# Fitting a nanobody to a DUF1902 domain-containing protein

This site on a DUF1902 domain-containing protein mixes acidic side chains with small nonpolar ones along exposed strands and neighbouring helices. Covering nonpolar surface is generally favourable, but covering a carboxylate strips away water that other polar partners must replace. A binder has to manage both.

Target sequence: MFKPSVLKFANPFNVEVCHDQEENVWVAQCDDLGLVTEAETYEELTERVWEIAPDLFEMNGFIGNPARIRLSFTQEQSYQDRIAL

Starting nanobody: QVQLQESGGGLVQPGSSLRLSCAASGFLFDFYAMHWVRQAPGKGPEWVSIINAKGSKTNYATSVKGRFSISRDNPSKTLYLQMNSLRPEDSAVYYCARQRPGYNFNNVGLESLDYRGQGTQVTVSS

Predicted structure:
């Protein structure tokens, strides 16, 4: 007899963020959600990510309430990346 | 600017293997899911395969599943397609393509792609 597991606090999904210098856009990706998106500003990017992440949570078959997902946004910068902005 | 350059095609006999390569530049390659698409003369494009940004998830069209293998090497910004047990119906120009931002990994199809290369010709003839 199969019982569904009770959803516990999970680690947030990690959303990697970078600025694409050649395309002049901010890019976000999260492999666990199958998410890739872009926007002109970082603020717009985070809004876009939150618009689509709950749907992707369901589409990827995760068990739990999509309204309770947690996202961690991470960006690695180098000195060269910083001065190019 | 986004650039994708396919190579490795050729003329082979049925049952042969080929390995296609796609060199990527001009975008954050390791952030994007990548695809292979093919187009035979006089036909519409056909989606072949997808690999996620990390290379840990793949999927294939039913016509090639079990025979083709997609892979990527993110340090060298290169996408690959290993094609085994080739058949005459696999003859086509093969394109690598980038996943369009805003589309998810599970929505495979031509509308989920934004850029492709010039293609490499694969011909399988008896």
């Amino acid at each position: 007899m199969f019982k569904p597991s009770v959803l516990k606090f999970a680690n947030p999904f990690n959303v990697e963020v970078c600025h694409d210098q050649e395309e002049n856009v901010w890019v976000a990706q999260c492999d666990d959600l199958g998410l890739v998106t872009e926007a002109e500003t970082y603020e717009e990017l985070t809004e876009r990510v939150w618009e689509i992440a709950p749907d992707l949570f369901e589409m990827n078959g995760f068990i739990g309430n999509p309204a309770r997902i947690r996202l961690s946004f991470t960006q690695e910068q180098s000195y060269q990346d910083r001065i190019a902005l | 600017q986004v650039q994708l350059q396919e190579s490795g095609g050729g003329l082979v006999q049925p049952g042969s293997s080929l390995r296609l390569s796609c060199a990527a530049s001009g975008f954050l390659f390791d952030f994007y899911a990548m695809h292979w698409v093919r187009q035979a003369p006089g036909k519409g494009p056909e989606w072949v395969s997808i690999i996620n940004a990390k290379g840990s998830k793949t999927n294939y069209a039913t016509s090639v599943k079990g025979r083709f293998s997609i892979s990527r090497d993110n340090p060298s910004k290169t996408l690959y397609l290993q094609m085994n047990s080739l058949r005459p119906e696999d003859s086509a120009v093969y394109y690598c393509a980038r996943q369009r931002p805003g589309y998810n990994f599970n929505n495979v199809g031509l509308e989920s792609l934004d850029y492709r290369g010039q293609g490499t010709q694969v011909t399988v003839s008896s």

All structures and binding outcomes here come from computation, and none has been measured. Residues are numbered sequentially along each chain, not by an antibody scheme. Every edit is to the binder, whose binding loops are CDR1, CDR2 and CDR3, and each design is compared with the baseline, the best design so far.

## Leucine 28 to histidine, tyrosine 32 to leucine

What follows from making one CDR1 position more polar and another less so? The modelled interface deteriorates, and the start remains the baseline. Neither design has a reliable placement on the target, so contacts cannot explain the loss.

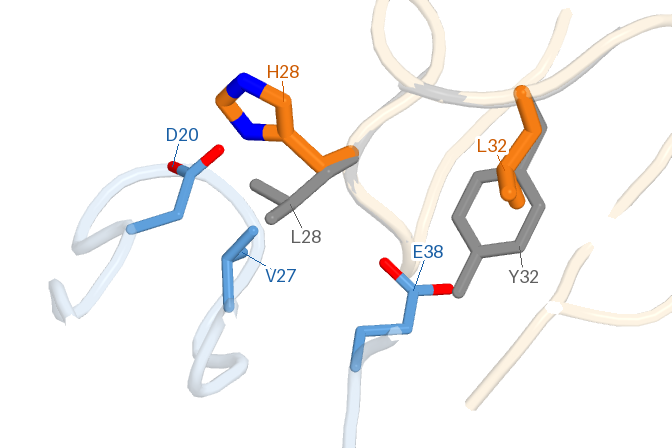
Leucine 28 to histidine and tyrosine 32 to leucine, with the old binder laid onto the new pose: old side chains gray, new ones orange, and target Asp20, Val27 and Glu38 blue. Only one of the repeated predictions is pictured each time, with dashes for its possible hydrogen bonds; the discussion ignores those that don't recur across predictions.

## Asparagine 52 to serine

Does a shorter polar side chain in CDR2 matter? The edit is predicted to be neutral and is not kept. With either residue, the binder's position is too uncertain to assign contacts.

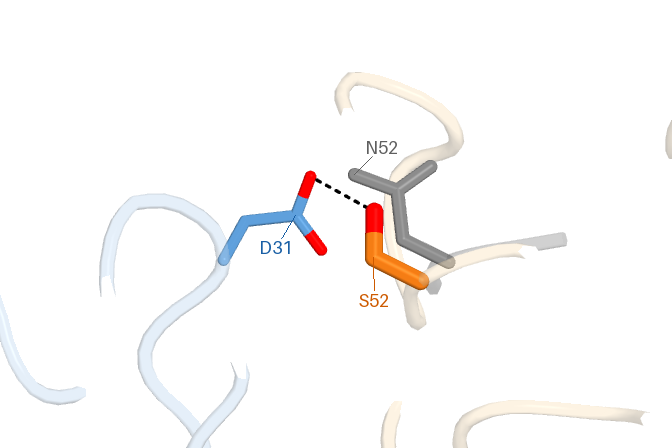
Asparagine 52 to serine, with target Asp31.

## Alanine 53 to lysine, tyrosine 103 to phenylalanine

What if CDR2 gains a positive charge while CDR3 loses a hydroxyl? This design is a poorer predicted binder and is dropped. No dependable pose shows why, even though the added charge is opposite to the site's.

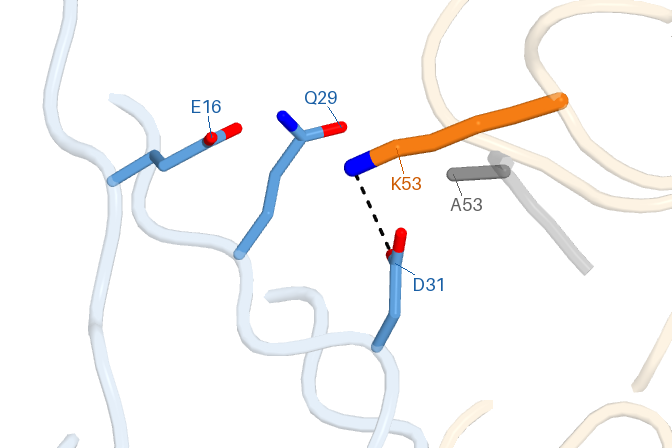
Alanine 53 to lysine, with target Glu16, Gln29 and Asp31.

## Phenylalanine 31 to tyrosine

How does a hydroxyl on this CDR1 ring fare? It is predicted to be deleterious, so phenylalanine stays. The extra size or polarity may be unwelcome, but there are no trustworthy contacts to confirm that.

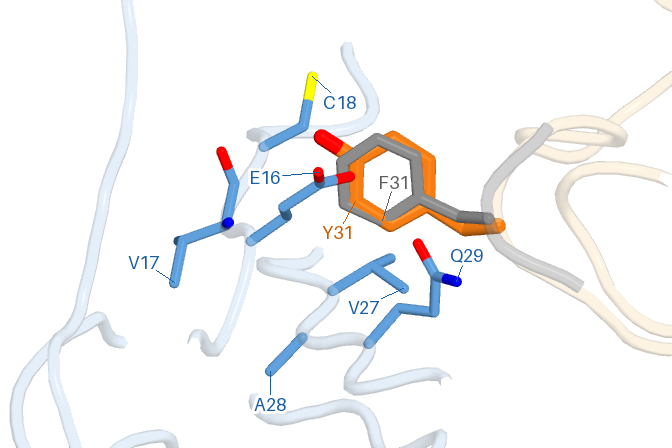
Phenylalanine 31 to tyrosine, with target Glu16, Val17, Cys18, Val27, Ala28 and Gln29.

## Tyrosine 103 to phenylalanine

What does this CDR3 edit do alone? Predicted binding is about the same, the pose stays unresolved, and the baseline stands. This suggests that the earlier pair's loss comes from binder Lys53, alone or in combination.

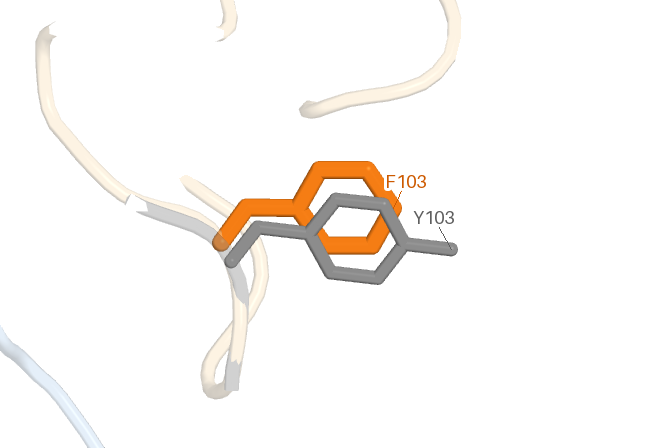
Tyrosine 103 to phenylalanine, with no target residue near enough to draw.

## Phenylalanine 31 to methionine, tyrosine 32 to arginine

What happens when two CDR1 rings give way to flexible chains? The modelled interface improves, and this design becomes the baseline.

The binder now adopts a credible pose. Its Met31 lies against target Glu16, Val17, Val27, Ala28 and Gln29, while its Arg32 rests on target Val27 and forms salt bridges with Glu23 and Glu38. Methionine plausibly moulds to the strand surface as arginine compensates two negative charges, but neither edit can be credited alone.

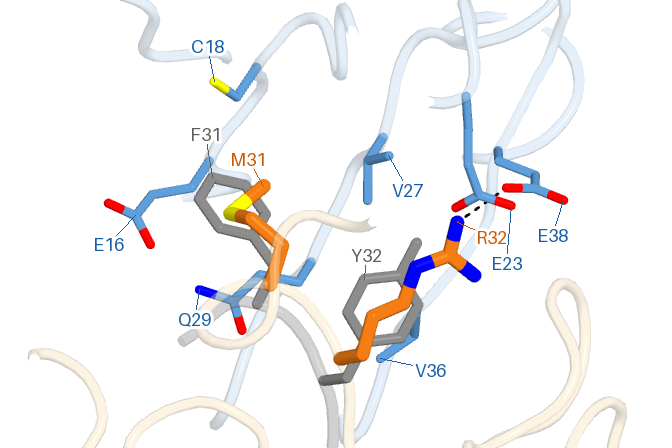
Phenylalanine 31 to methionine and tyrosine 32 to arginine, with target Glu16, Cys18, Glu23, Val27, Gln29, Val36 and Glu38.

## Phenylalanine 27 to histidine, lysine 54 to aspartate

How do a polar ring in CDR1 and a charge reversal in CDR2 combine? The design is predicted to bind far worse and is discarded.

In the baseline, binder Phe27 leans on target Glu23 and makes a backbone hydrogen bond to Glu22, and binder Lys54 pairs with target Glu16. The variant has no reliable pose. Aspartate could repel that glutamate, although histidine may also contribute.

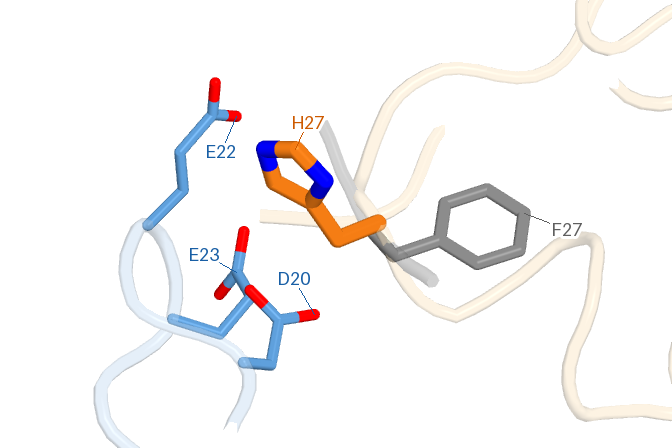
Phenylalanine 27 to histidine, with target Asp20, Glu22 and Glu23.

## Leucine 28 to isoleucine, arginine 32 to tyrosine

What comes of shifting a side-chain branch and restoring tyrosine in CDR1? The modelled interface deteriorates sharply, so neither edit is kept.

Binder Leu28 sits against target Cys18 and Asp20, with a backbone hydrogen bond to the latter, whereas the variant's placement is uncertain. Tyrosine cannot replace arginine's salt bridges, and isoleucine's branch may crowd the backbone.

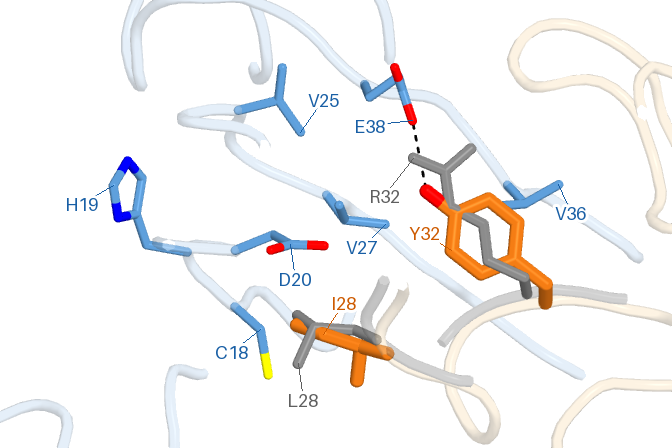
Arginine 32 to tyrosine and leucine 28 to isoleucine, with target Cys18, His19, Asp20, Val25, Val27, Val36 and Glu38.

## Glycine 26 to tryptophan, arginine 98 to asparagine

What if CDR1 gains bulk and CDR3 loses a charge? The result is a much poorer predicted binder, and the baseline holds.

Before the edits, binder Gly26 makes a backbone hydrogen bond to target Glu22, and binder Arg98 forms a salt bridge with target Glu23. Afterwards no clear pose emerges. A distorted loop, the missing charge or both could be responsible.

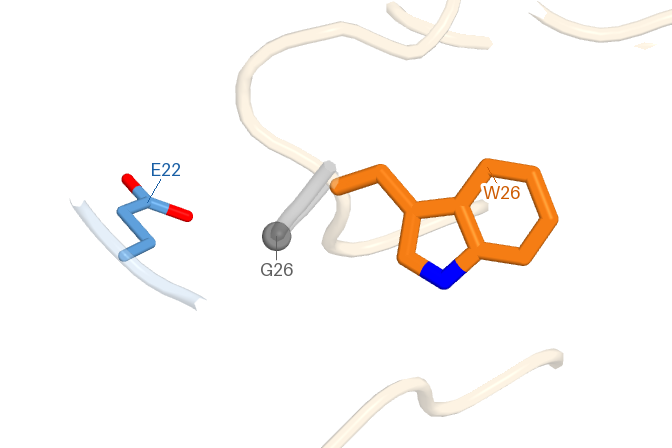
Glycine 26 to tryptophan, with target Glu22.

## Phenylalanine 105 to leucine

Does this CDR3 position distinguish a ring from a branched chain? The swap is predicted to be neutral and is not carried forward. Binder Phe105 shares a backbone-to-backbone hydrogen bond with target Gly34, while leucine makes no consistent target contact. Neither the ring nor that bond appears essential in this baseline.

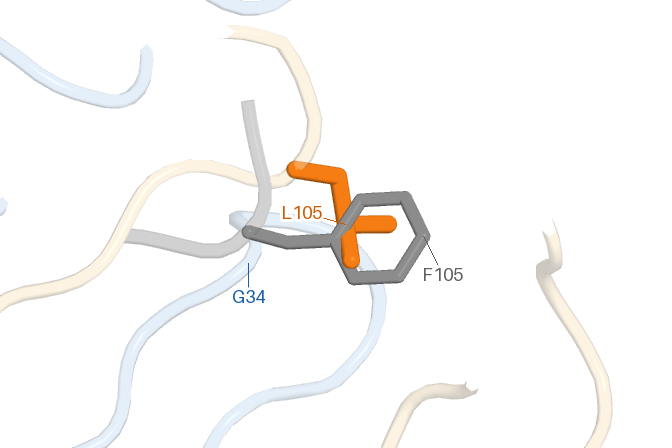
Phenylalanine 105 to leucine, with target Gly34.

## Tyrosine 103 to proline

How does CDR3 respond to proline here? The edit is predicted to be strongly deleterious, and tyrosine stays.

Binder Tyr103 only grazes target Gly34 and Val36, yet the variant loses its defined pose. Such light contacts hardly explain that. Since phenylalanine is tolerated in the starting design, a likelier cause is proline's constrained backbone and missing amide hydrogen.

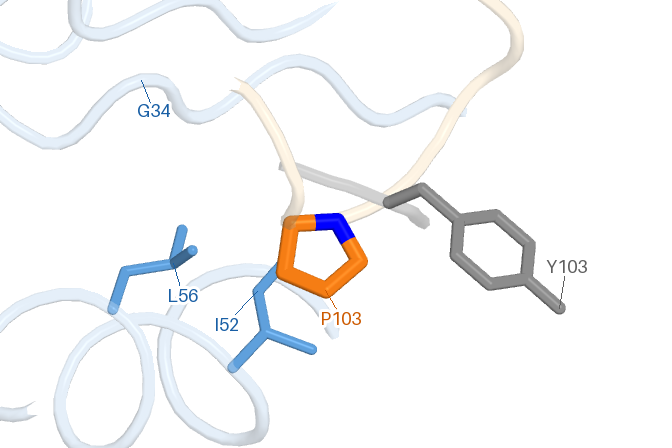
Tyrosine 103 to proline, with target Gly34, Ile52 and Leu56.

## Leucine 28 to methionine, arginine 98 to leucine

What do these nonpolar replacements in CDR1 and CDR3 do? The design is predicted to bind much worse and is set aside.

It cannot be placed reliably. Leucine cannot form the salt bridge to target Glu23, and methionine may fit target Cys18 and Asp20 less well. Both designs lacking binder Arg98 fare badly, but each carries another edit.

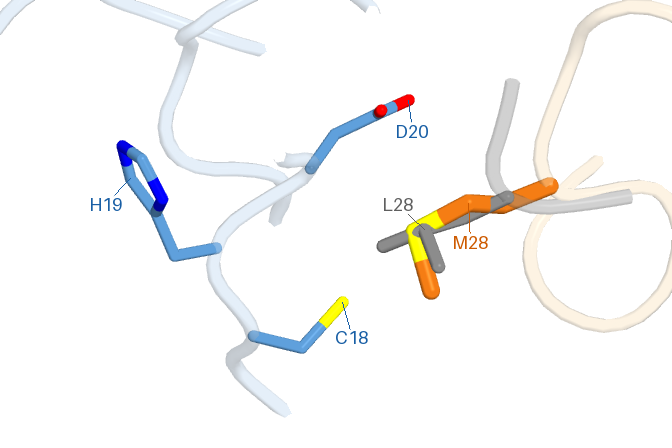
Leucine 28 to methionine, with target Cys18, His19 and Asp20.

## Phenylalanine 27 to asparagine

What is the effect of trading this CDR1 ring for a small amide? The modelled interface deteriorates greatly, and phenylalanine is retained.

The pose that brings this residue to target Glu22 and Glu23 is no longer dependable. Asparagine could still make a backbone bond, so the ring probably matters for packing or loop shape, consistent with the earlier histidine design.

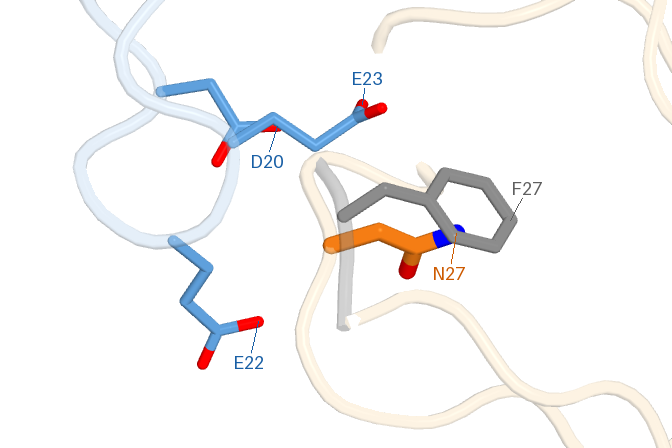
Phenylalanine 27 to asparagine, with the variant laid onto the earlier design's pose beside target Asp20, Glu22 and Glu23.

## Alanine 53 to valine, lysine 57 to leucine

How does a more hydrophobic CDR2 fare? It gives a far poorer predicted binder, leaving the baseline unchanged.

Binder Ala53 touches target Gln29, and binder Lys57 hydrogen-bonds to the backbone of target Asp31. The variant has no settled pose. Leucine's side chain cannot donate that bond, and valine, like lysine earlier, may be too large at position 53.

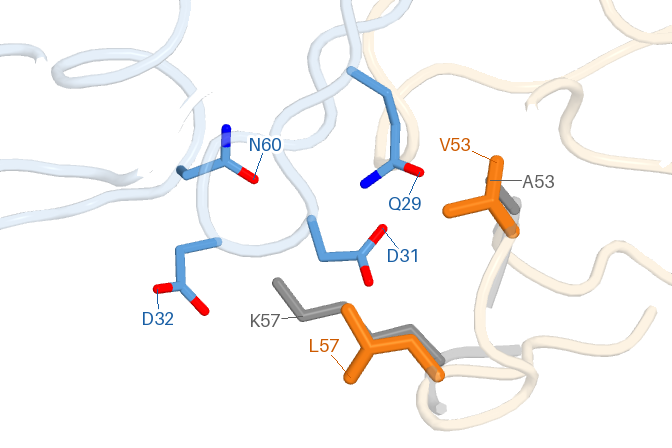
Alanine 53 to valine and lysine 57 to leucine, with target Gln29, Asp31, Asp32 and Asn60.

## Asparagine 52 to serine

What does this CDR2 edit do on the present baseline? The design is predicted to bind far better and becomes the new baseline.

Both asparagine and serine hydrogen-bond to target Asp31, but with serine the backbones of binder Ala53, Gly55 and Ser56 bond to it too. The shorter side chain probably lets the loop close around the aspartate. Its earlier neutrality suggests that the benefit depends on the pose that comes with binder Met31 and Arg32.

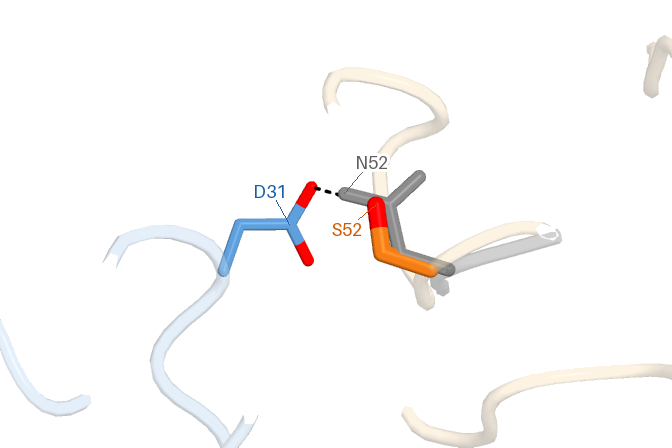
Asparagine 52 to serine, with target Asp31.

## Alanine 33 to glutamine, glycine 55 to serine

What happens when small residues in CDR1 and CDR2 grow? The pair is predicted to be beneficial, and both edits are kept.

Binder Ala33 only brushes target Val36, whereas glutamine lies against both Gly34 and Val36. Binder Ser55 preserves glycine's backbone bond to target Asp31, and binder Lys57 gains a hydrogen bond to target Asn60. Fuller packing and the added bond may both help, but the edits' shares are unknown.

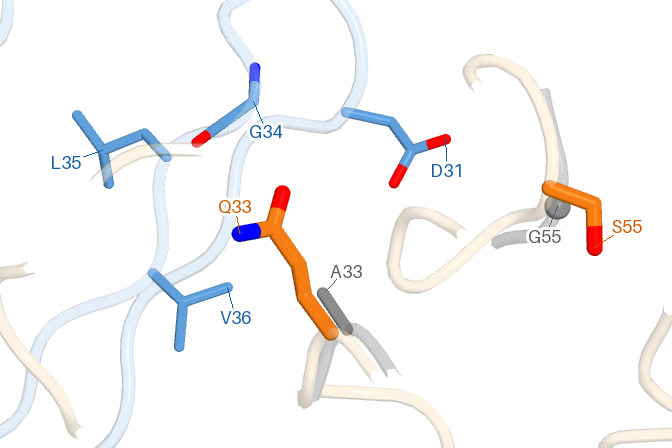
Alanine 33 to glutamine and glycine 55 to serine, with target Asp31, Gly34, Leu35 and Val36.

## What this target wants from a binder

The best design carries Met31, Arg32, Gln33, Ser52 and Ser55. It has a confidently modelled interface and is predicted to bind far better than the start.

Final sequence: QVQLQESGGGLVQPGSSLRLSCAASGFLFDMRQMHWVRQAPGKGPEWVSIISAKSSKTNYATSVKGRFSISRDNPSKTLYLQMNSLRPEDSAVYYCARQRPGYNFNNVGLESLDYRGQGTQVTVSS

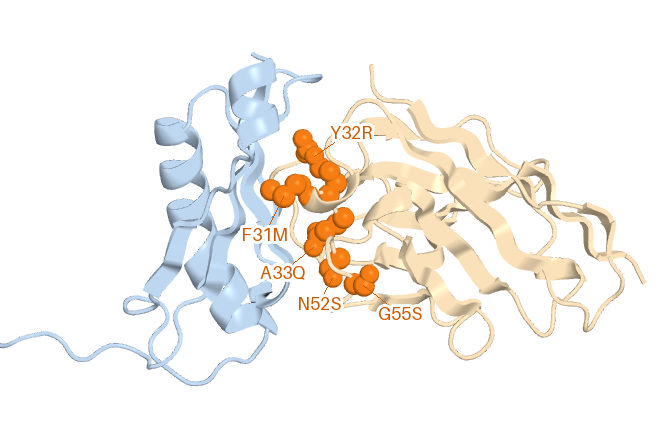
The whole final complex, with the target pale blue, the binder pale orange and side chains that differ from the start as orange spheres.

The predictions favour positive charges placed beside particular acids: binder Arg32 by target Glu23 and Glu38, binder Arg98 by target Glu23, and binder Lys54 by target Glu16. They favour packing from the binder's aromatic Phe27, nonpolar Leu28 and flexible Met31 and Gln33. In CDR2, they favour a small hydrogen-bonding residue at 52, with the backbone of positions 53 to 56 surrounding target Asp31. In CDR3, binder Gly102 and Phe105 pair backbone to backbone with target Val36 and Gly34, although leucine is tolerated at 105.

Taken singly, asparagine at binder position 27, proline at 103 and, in the starting design, tyrosine at 31 are predicted to be deleterious. Paired edits argue less directly against removing the contacting positive charges, replacing Leu28, or enlarging Gly26 or Ala53. The predictions also favour revisiting a neutral edit once the binder has a defined pose.